# Editing a nanobody against a glyoxalase-like domain-containing protein

The target was a glyoxalase-like domain-containing protein from Micrococcales.

Target sequence: MAYSFQVVIDSRDPHAQADWWAETLGWTVEPSDEDFIRRMIAEGYATEAETTTHHGVLVWASAQAICPPDQVGDRGRQRFLFQAVPEDKTVKNRVH

Starting nanobody, numbered sequentially along the chain: EVQLVESGGGLVQAGGSLRLSCAASGRIVSRFNMGWFRQAPGKERTFVARIESGDGSPYYADSVKGRFTISRDNAKNTVYLQMNSLKPEDTAIYYCAAFRIIDLDTPFKYWGQGTQVTVSS

Predicted starting complex, target first:
């Protein structure tokens, strides 16, 4: 049975780190659900300021995830989640 | 289990003010986006205001911008909605909500029971 886990990594630039680690590990950046993002904005749970465009795709500005390519969509997948943190306080606790 | 309890609703004349409170169980006000939604009779629930879990940035629906102010007190685990210059079209049940998007794709939402605000002409 494959072990499922998620590692959360604090990052000032979660999209750049996700791209780099996906390339390094032979993993993939998880596809963005642009319709979900737009629905969350339309329903008032998010704003456009919480989004950005990365490689031409609408994404959450503060986070991105990667997983093995053969596990995309699996709920039990191995996963790295890169998250931006507010300001300097969290940078002191980052693991490098 | 998350519980949200609204208070402060009532009857007020147009131009008046009310302050709504939402007391939350647990320490969720600093960890969740908190917001207010409202539902007028026969209509769907619509967004009013929210306050972000991180930096506390407020966001407002256009129809209330400049009249309503959302705020929070993390120590009391409570969110507030100050409503000024009330209009009859603000009449609705006001719901407190706690919500976040977990893992980029999973919406997580809790609702209070609602409090009635009635604005008379």
């Amino acid at each position: 049975m494959a072990y499922s886990f998620q590692v959360v990594i604090d990052s000032r630039d979660p999209h750049a780190q996700a791209d780099w680690w996906a390339e390094t590990l032979g993993w993939t950046v998880e596809p963005s659900d642009e319709d979900f993002i737009r629905r969350m904005i339309a329903e008032g749970y998010a704003t456009e300021a919480e989004t950005t465009t990365h490689h031409g795709v609408l994404v959450w500005a503060s986070a991105q995830a990667i997983c093995p390519p053969d596990q995309v969509g699996d709920r039990g997948r191995q996963r790295f989640l890169f998250q931006a943190v507010p300001e300097d306080k969290t940078v002191k606790n980052r693991v490098h | 289990e998350v519980q949200l309890v609204e208070s402060g609703g009532g009857l007020v004349q147009a131009g008046g003010s009310l302050r709504l409170s939402c007391a939350a169980s647990g320490r969720i006000v600093s960890r969740f986006n908190m917001g207010w939604f409202r539902q007028a009779p026969g209509k769907e629930r619509t967004f009013v205001a929210r306050i972000e879990s991180g930096d506390g940035s407020p966001y407002y629906a256009d129809s209330v911008k400049g009249r309503f102010t959302i705020s929070r007190d993390n120590a009391k685990n409570t969110v507030y909605l100050q409503m000024n210059s009330l209009k009859p079209e603000d009449t609705a049940i006001y719901y407190c909500a706690a919500f976040r998007i977990i893992d980029l794709d999973t919406p997580f939402k809790y609702w209070g029971q609602g409090t009635q605000v009635t604005v008379s002409s």

All structures and outcomes here came from computer prediction, and none was measured in a laboratory.

## Step 1: D105E

Asp105, in the binder's CDR3 loop, only grazed target Phe36 and was lengthened to glutamate. Predicted binding stayed about the same, and the starting sequence remained the working design.

Glu105 formed a salt bridge with target Arg77 but approached the like-charged target Glu30. Binder Asp103 also lost its salt bridge, and Leu104 its backbone hydrogen bond, so gains and losses may have cancelled.

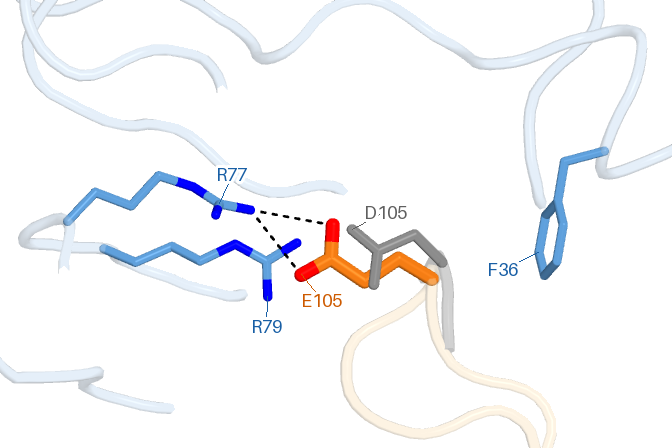
D105E with target Phe36, Arg77 and Arg79, showing the old side chain in gray, the new one in orange and target residues in blue. Throughout, dashed lines are the polar contacts of just the one model drawn; the text goes by what most predictions agree on, which may be fewer bonds.

## Step 2: R50Q and I101T

Glutamine replaced CDR2's Arg50, which lay against target Ala46 and paired with target Glu50. Threonine replaced CDR3's Ile101, which nestled against target Phe36, Met40 and Trp60. Computed binding fell sharply, and both edits were discarded.

No reliable bound arrangement emerged. Losing the charge pair, the hydrophobic packing or both could have been responsible.

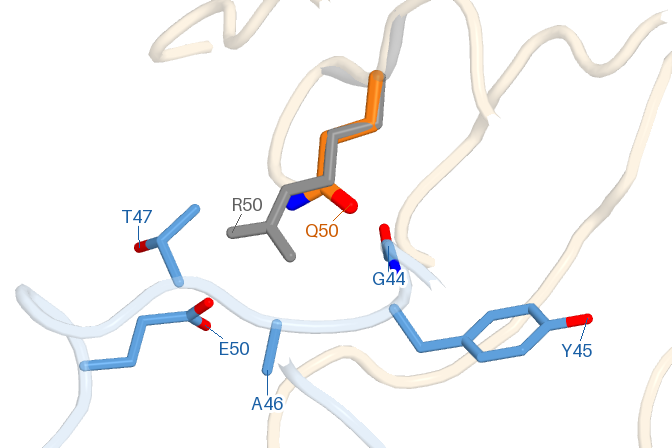
R50Q laid onto the earlier pose, with target Gly44, Ala46 and Glu50.

## Step 3: F99I and D103E

In CDR3, Phe99 rested on target Tyr45, while Asp103 held target Arg79 through a backbone hydrogen bond and a salt bridge. Changing them to isoleucine and glutamate made little difference to predicted binding, and neither was kept.

The new residues made the same contacts, probably because one remained hydrophobic and the other acidic.

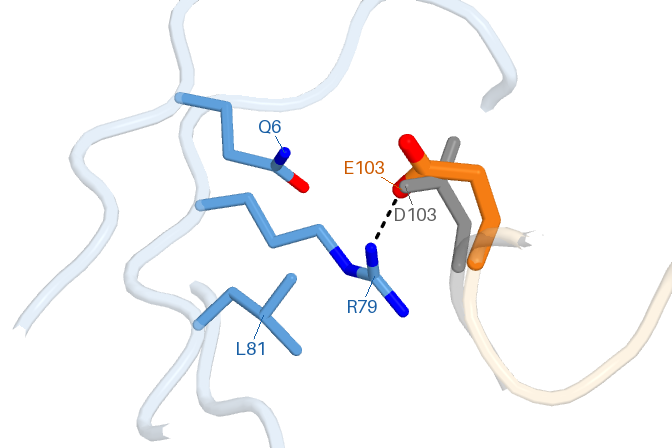
D103E with target Gln6, Arg79 and Leu81.

## Step 4: F99W and K109R

Phe99 and Lys109, CDR3 residues that both leaned on target Tyr45, became tryptophan and arginine. Computed binding went up, and this variant became the working design.

Both still touched Tyr45. Trp99 added a hydrogen bond to its backbone, and Arg109 formed a salt bridge with target Glu43, although binder Leu104 lost contact with target Ala65. Tryptophan has a ring NH that phenylalanine lacks, and arginine reaches farther than lysine, so either edit could have helped.

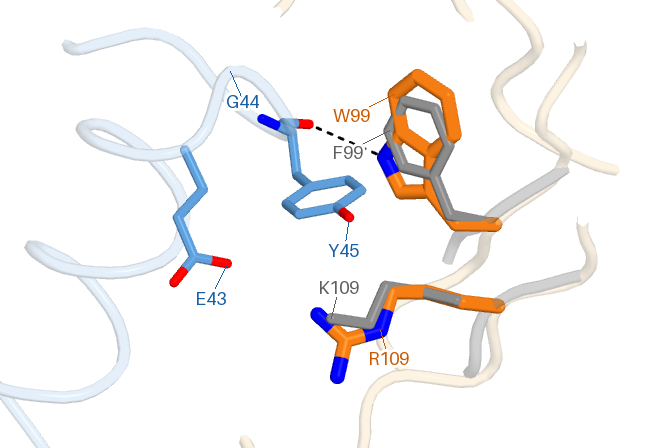
F99W and K109R with target Glu43, Gly44 and Tyr45.

## Step 5: Y59Q, D103E and L104F

CDR2's Tyr59 lay against target Thr47, and binder Asp103 now engaged target Tyr3 as well as Arg79. CDR3's Leu104 sat among target Trp60, Ala63, Gln64 and Leu81, with a backbone hydrogen bond to Trp60. With glutamine, glutamate and phenylalanine in their places, predicted binding was far weaker, and the edits were dropped.

The binder could not be placed with confidence. Since Glu103 had been tolerated in step 3, crowding by Phe104 or loss of the Tyr59 ring seemed likelier causes.

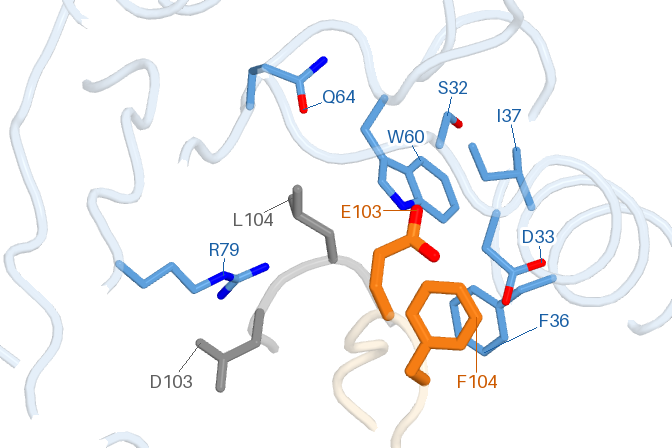
L104F and D103E laid onto the earlier pose, with target Phe36, Trp60, Gln64 and Arg79.

## Step 6: N33G and D105L

Asn33 in CDR1 brushed target Tyr45 and became glycine, while binder Asp105, just touching target Phe36, became leucine. Computed binding dropped steeply, leaving the working design unchanged.

There was no dependable pose, and such light contacts did not explain the loss. Glycine may have loosened its loop, or the negative charge may have mattered.

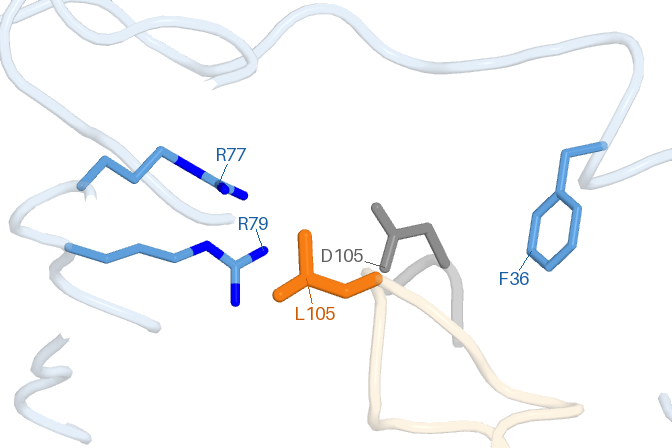
D105L with target Phe36, Arg77 and Arg79.

## Step 7: L104W

Binder Leu104, seated among target Trp60, Ala63, Gln64 and Leu81, was changed to tryptophan. Predicted binding became much weaker, so leucine stayed.

No trustworthy pose resulted. This single edit suggested that the site had little room for a bulky ring, which also fitted the phenylalanine variant in step 5.

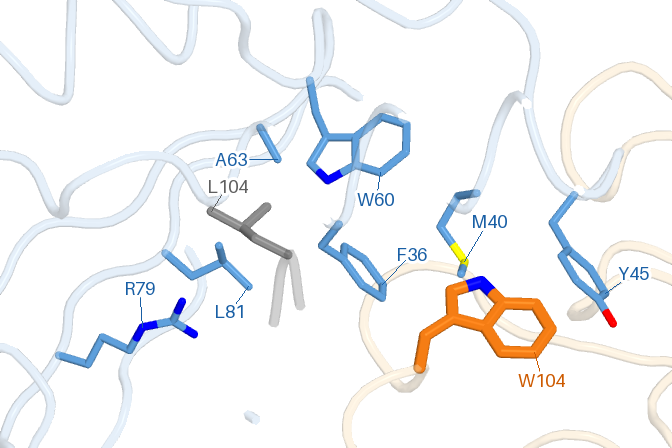
L104W laid onto the earlier pose, with target Trp60, Ala63 and Leu81.

## Step 8: R50L and R109D

Leucine replaced binder Arg50, which contacted target Ala46 and Glu50 and now hydrogen-bonded to the backbone of target Gly44. Aspartate replaced binder Arg109, the partner of target Glu43 and Tyr45. A large fall in computed binding followed, and both arginines were retained.

The variant's placement was uncertain. Removing positive charges that faced glutamates, and making one negative, probably spoiled the electrostatic match.

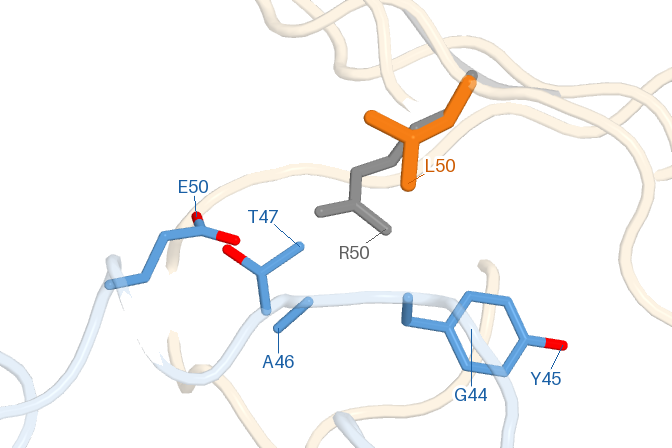
R50L laid onto the earlier pose, with target Gly44, Ala46 and Glu50.

## Step 9: N33F, D103K and R109K

Binder Asn33, at the edge of target Tyr45, became phenylalanine. Lysines replaced Asp103, which engaged target Tyr3 and Arg79, and Arg109, which engaged target Glu43 and Tyr45. Predicted binding was far weaker, and nothing was carried forward.

No convincing complex was modelled. Repulsion between Lys103 and target Arg79 was a plausible cause, though the other edits could have contributed.

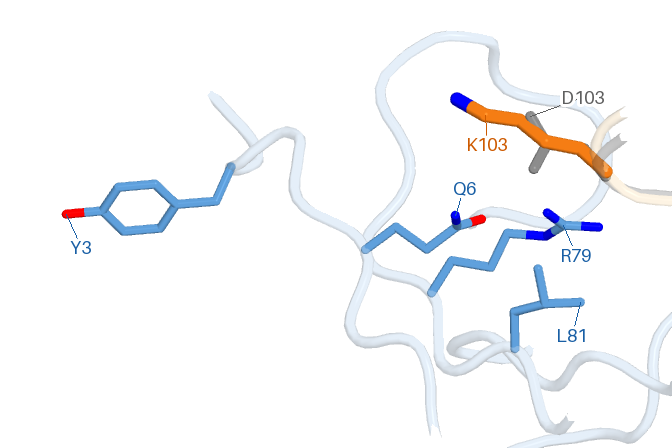
D103K with target Tyr3, Gln6, Arg79 and Leu81.

## Step 10: Y59R

Arginine replaced binder Tyr59, which rested on target Thr47. Computed binding held roughly level, and the edit was not adopted.

Arg59 also rested on Thr47, suggesting that this contact did not require a ring. Binder Arg50 lost its contacts with target Gly44 and Ala46 at no evident net cost.

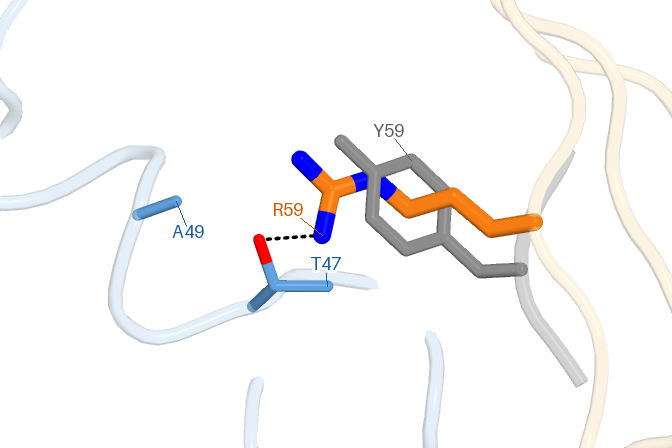
Y59R with target Thr47 and Ala49.

## Step 11: E52M and I101K

CDR2's Glu52, close to the like-charged target Glu50, became methionine. Binder Ile101, against target Phe36, Met40 and Trp60, became lysine. The pair greatly weakened predicted binding and was set aside.

The pose was unresolved. Burying a charge in that hydrophobic patch probably cost more than any relief of repulsion could repay.

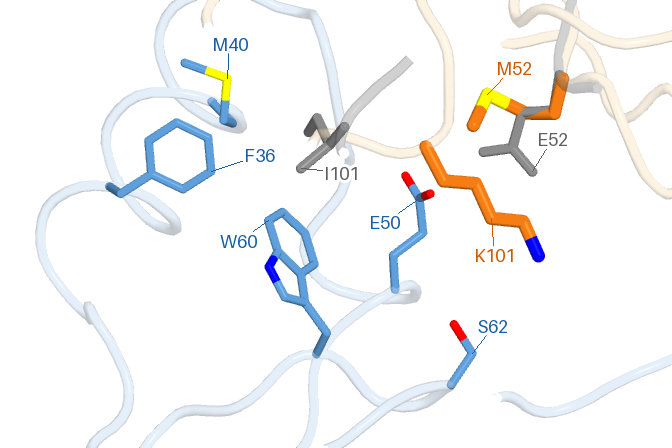
I101K and E52M laid onto the earlier pose, with target Phe36, Met40, Glu50 and Trp60.

## Step 12: Y59S, D103N and F108E

Binder Tyr59, on target Thr47, became serine, and Asp103, on target Tyr3 and Arg79, became asparagine. CDR3's Phe108, which had no consistent target contact, became glutamate. Predicted binding was stronger, and all three edits entered the working design.

Ser59 only skimmed Thr47, and Glu108 found no regular partner. Asn103 kept the backbone hydrogen bond to Arg79 and gained a hydrogen bond to target Gln6, but gave up the salt bridge and Tyr3. Binder Arg50 lost target Ala46, and binder Arg109 lost its bridge to target Glu43. These contacts did not explain the gain, and no single edit could be credited.

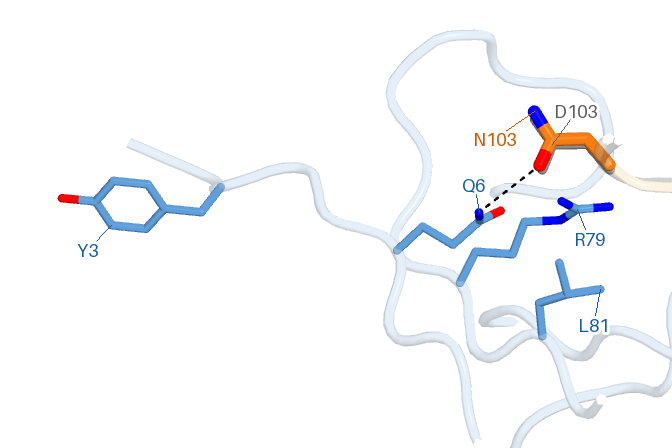
D103N with target Tyr3, Gln6, Arg79 and Leu81.

## Step 13: D105N

Binder Asp105, still grazing target Phe36, was exchanged for its neutral counterpart, asparagine. Computed binding went down, so aspartate remained.

Asn105 made the same faint contact. A longer-range attraction to target Arg77 and Arg79 may have been lost, consistent with glutamate being tolerated here and the leucine-containing variant faring badly.

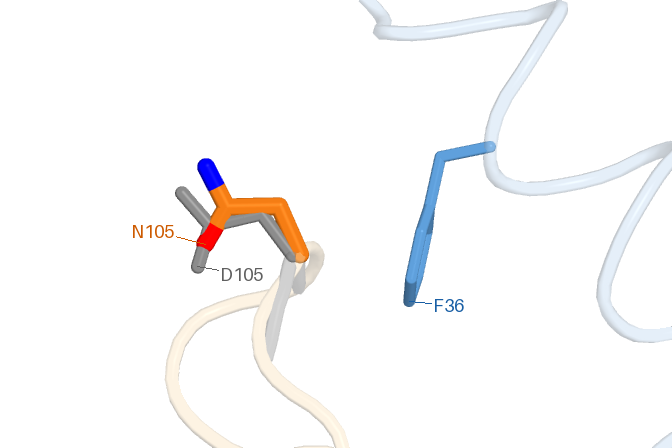
D105N with target Phe36.

## Step 14: E52Y

Tyrosine replaced binder Glu52, whose charge sat near that of target Glu50. Predicted binding weakened, and the edit was rejected.

Tyr52 lay against Glu50, but the binder's framework residue Phe37 lost contact with target Tyr45. The larger ring may have disturbed the fit enough to outweigh any relief of repulsion.

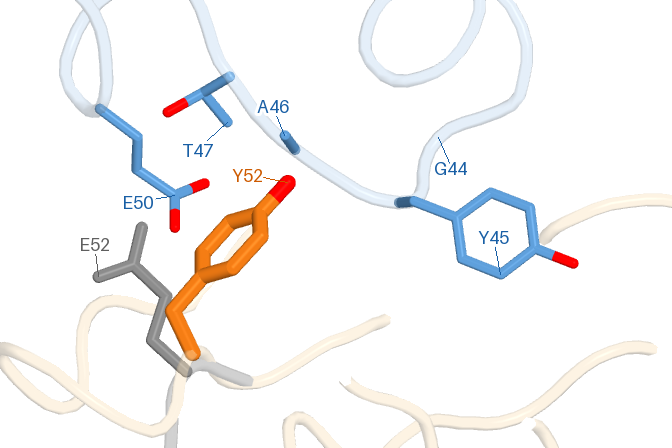
E52Y with target Tyr45, Thr47 and Glu50.

## Step 15: P107L

Pro107 in CDR3, which touched target Phe36, became leucine. Computed binding rose, and the working design took up the edit.

Leu107 kept that contact and also reached target Met40 and Tyr45. Its longer, branched side chain probably covered this hydrophobic surface more fully.

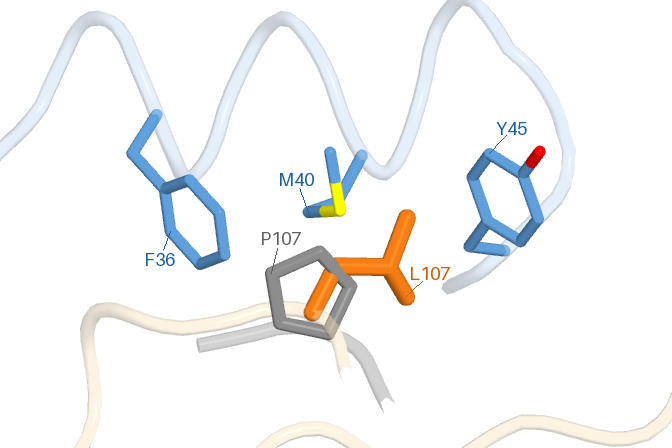
P107L with target Phe36, Met40 and Tyr45.

## Step 16: W99E, I101M and N103D

Binder Trp99, packed against and hydrogen-bonded to target Tyr45, became glutamate. Ile101, on target Phe36, Met40 and Trp60, became methionine, and Asn103, with its backbone bond to target Arg79, reverted to aspartate. The result was weaker predicted binding, and the working design stood.

The binder moved on the target. Glu99 touched Tyr45 without the hydrogen bond, Met101 traded Met40 for target Tyr45 and His96, and Asp103 formed salt bridges with target Arg77 and Arg79. Meanwhile, Tyr45 lost its packing with binder Phe37 and a hydrogen bond with binder Arg109. A poorer fit around that tyrosine may have outweighed the new contacts.

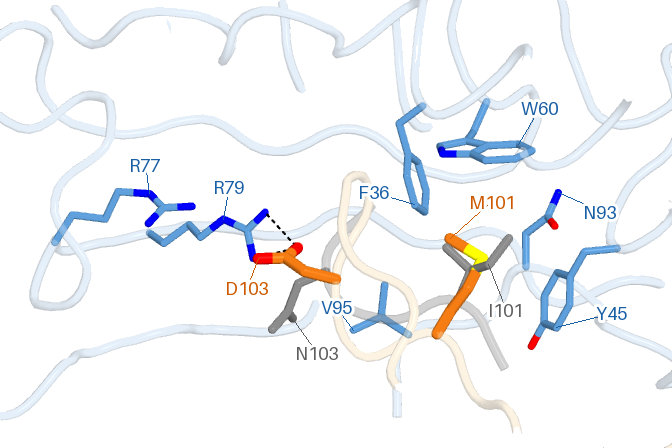
I101M and N103D with target Phe36, Tyr45, Trp60, Arg77 and Arg79.

## Step 17: R50G and L107S

Glycine replaced binder Arg50, which hydrogen-bonded to the backbone of target Gly44. Serine replaced binder Leu107, which covered target Phe36, Met40 and Tyr45. Computed binding went far down, and neither edit was kept.

In a shifted pose, Gly50 made no lasting contact and Ser107 no longer reached Tyr45. Shrinking either side chain could have unsettled the hold on this target loop.

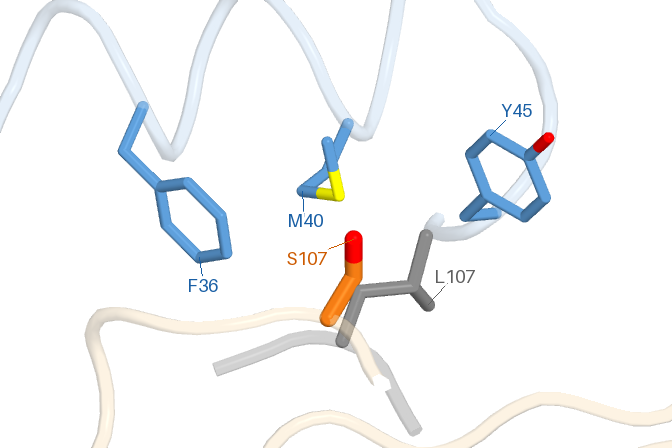
L107S with target Phe36, Met40 and Tyr45.

## The final design: Y59S, F99W, D103N, P107L, F108E and K109R

The best design was the one reached in step 15. Its predicted binding was far stronger than that of the starting nanobody, with moderate confidence in the modelled interface.

Final sequence: EVQLVESGGGLVQAGGSLRLSCAASGRIVSRFNMGWFRQAPGKERTFVARIESGDGSPSYADSVKGRFTISRDNAKNTVYLQMNSLKPEDTAIYYCAAWRIINLDTLERYWGQGTQVTVSS

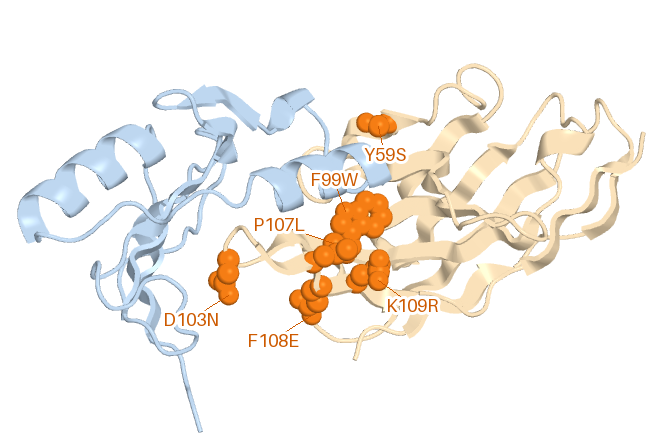
The final complex, with the target in pale blue, the binder in pale orange and side chains that differ from the start as orange spheres.

## What this target wants from a binder

The predictions favored surrounding target Tyr45 with binder Phe37, Trp99, Leu107 and Arg109, while binder Phe47 and Arg50 held the neighboring target Gly44. They also favored branched hydrophobic side chains in CDR3: Ile101 and Leu107 against the target's helical Phe36 and Met40, and Leu104 against the strands bearing target Trp60 and Leu81.

Among the binder's polar positions, 103 kept its backbone bond to target Arg79 as either an acid or asparagine, 105 did best with an acid, and 59 accepted varied side chains.

The predictions argued against tryptophan at 104, tyrosine at 52 and neutralizing 105. Less certainly, because the edits came in groups, they disfavored phenylalanine at 104, polar or charged residues at 101, lysine at 103, acids at 99 or 109, and removing Arg50.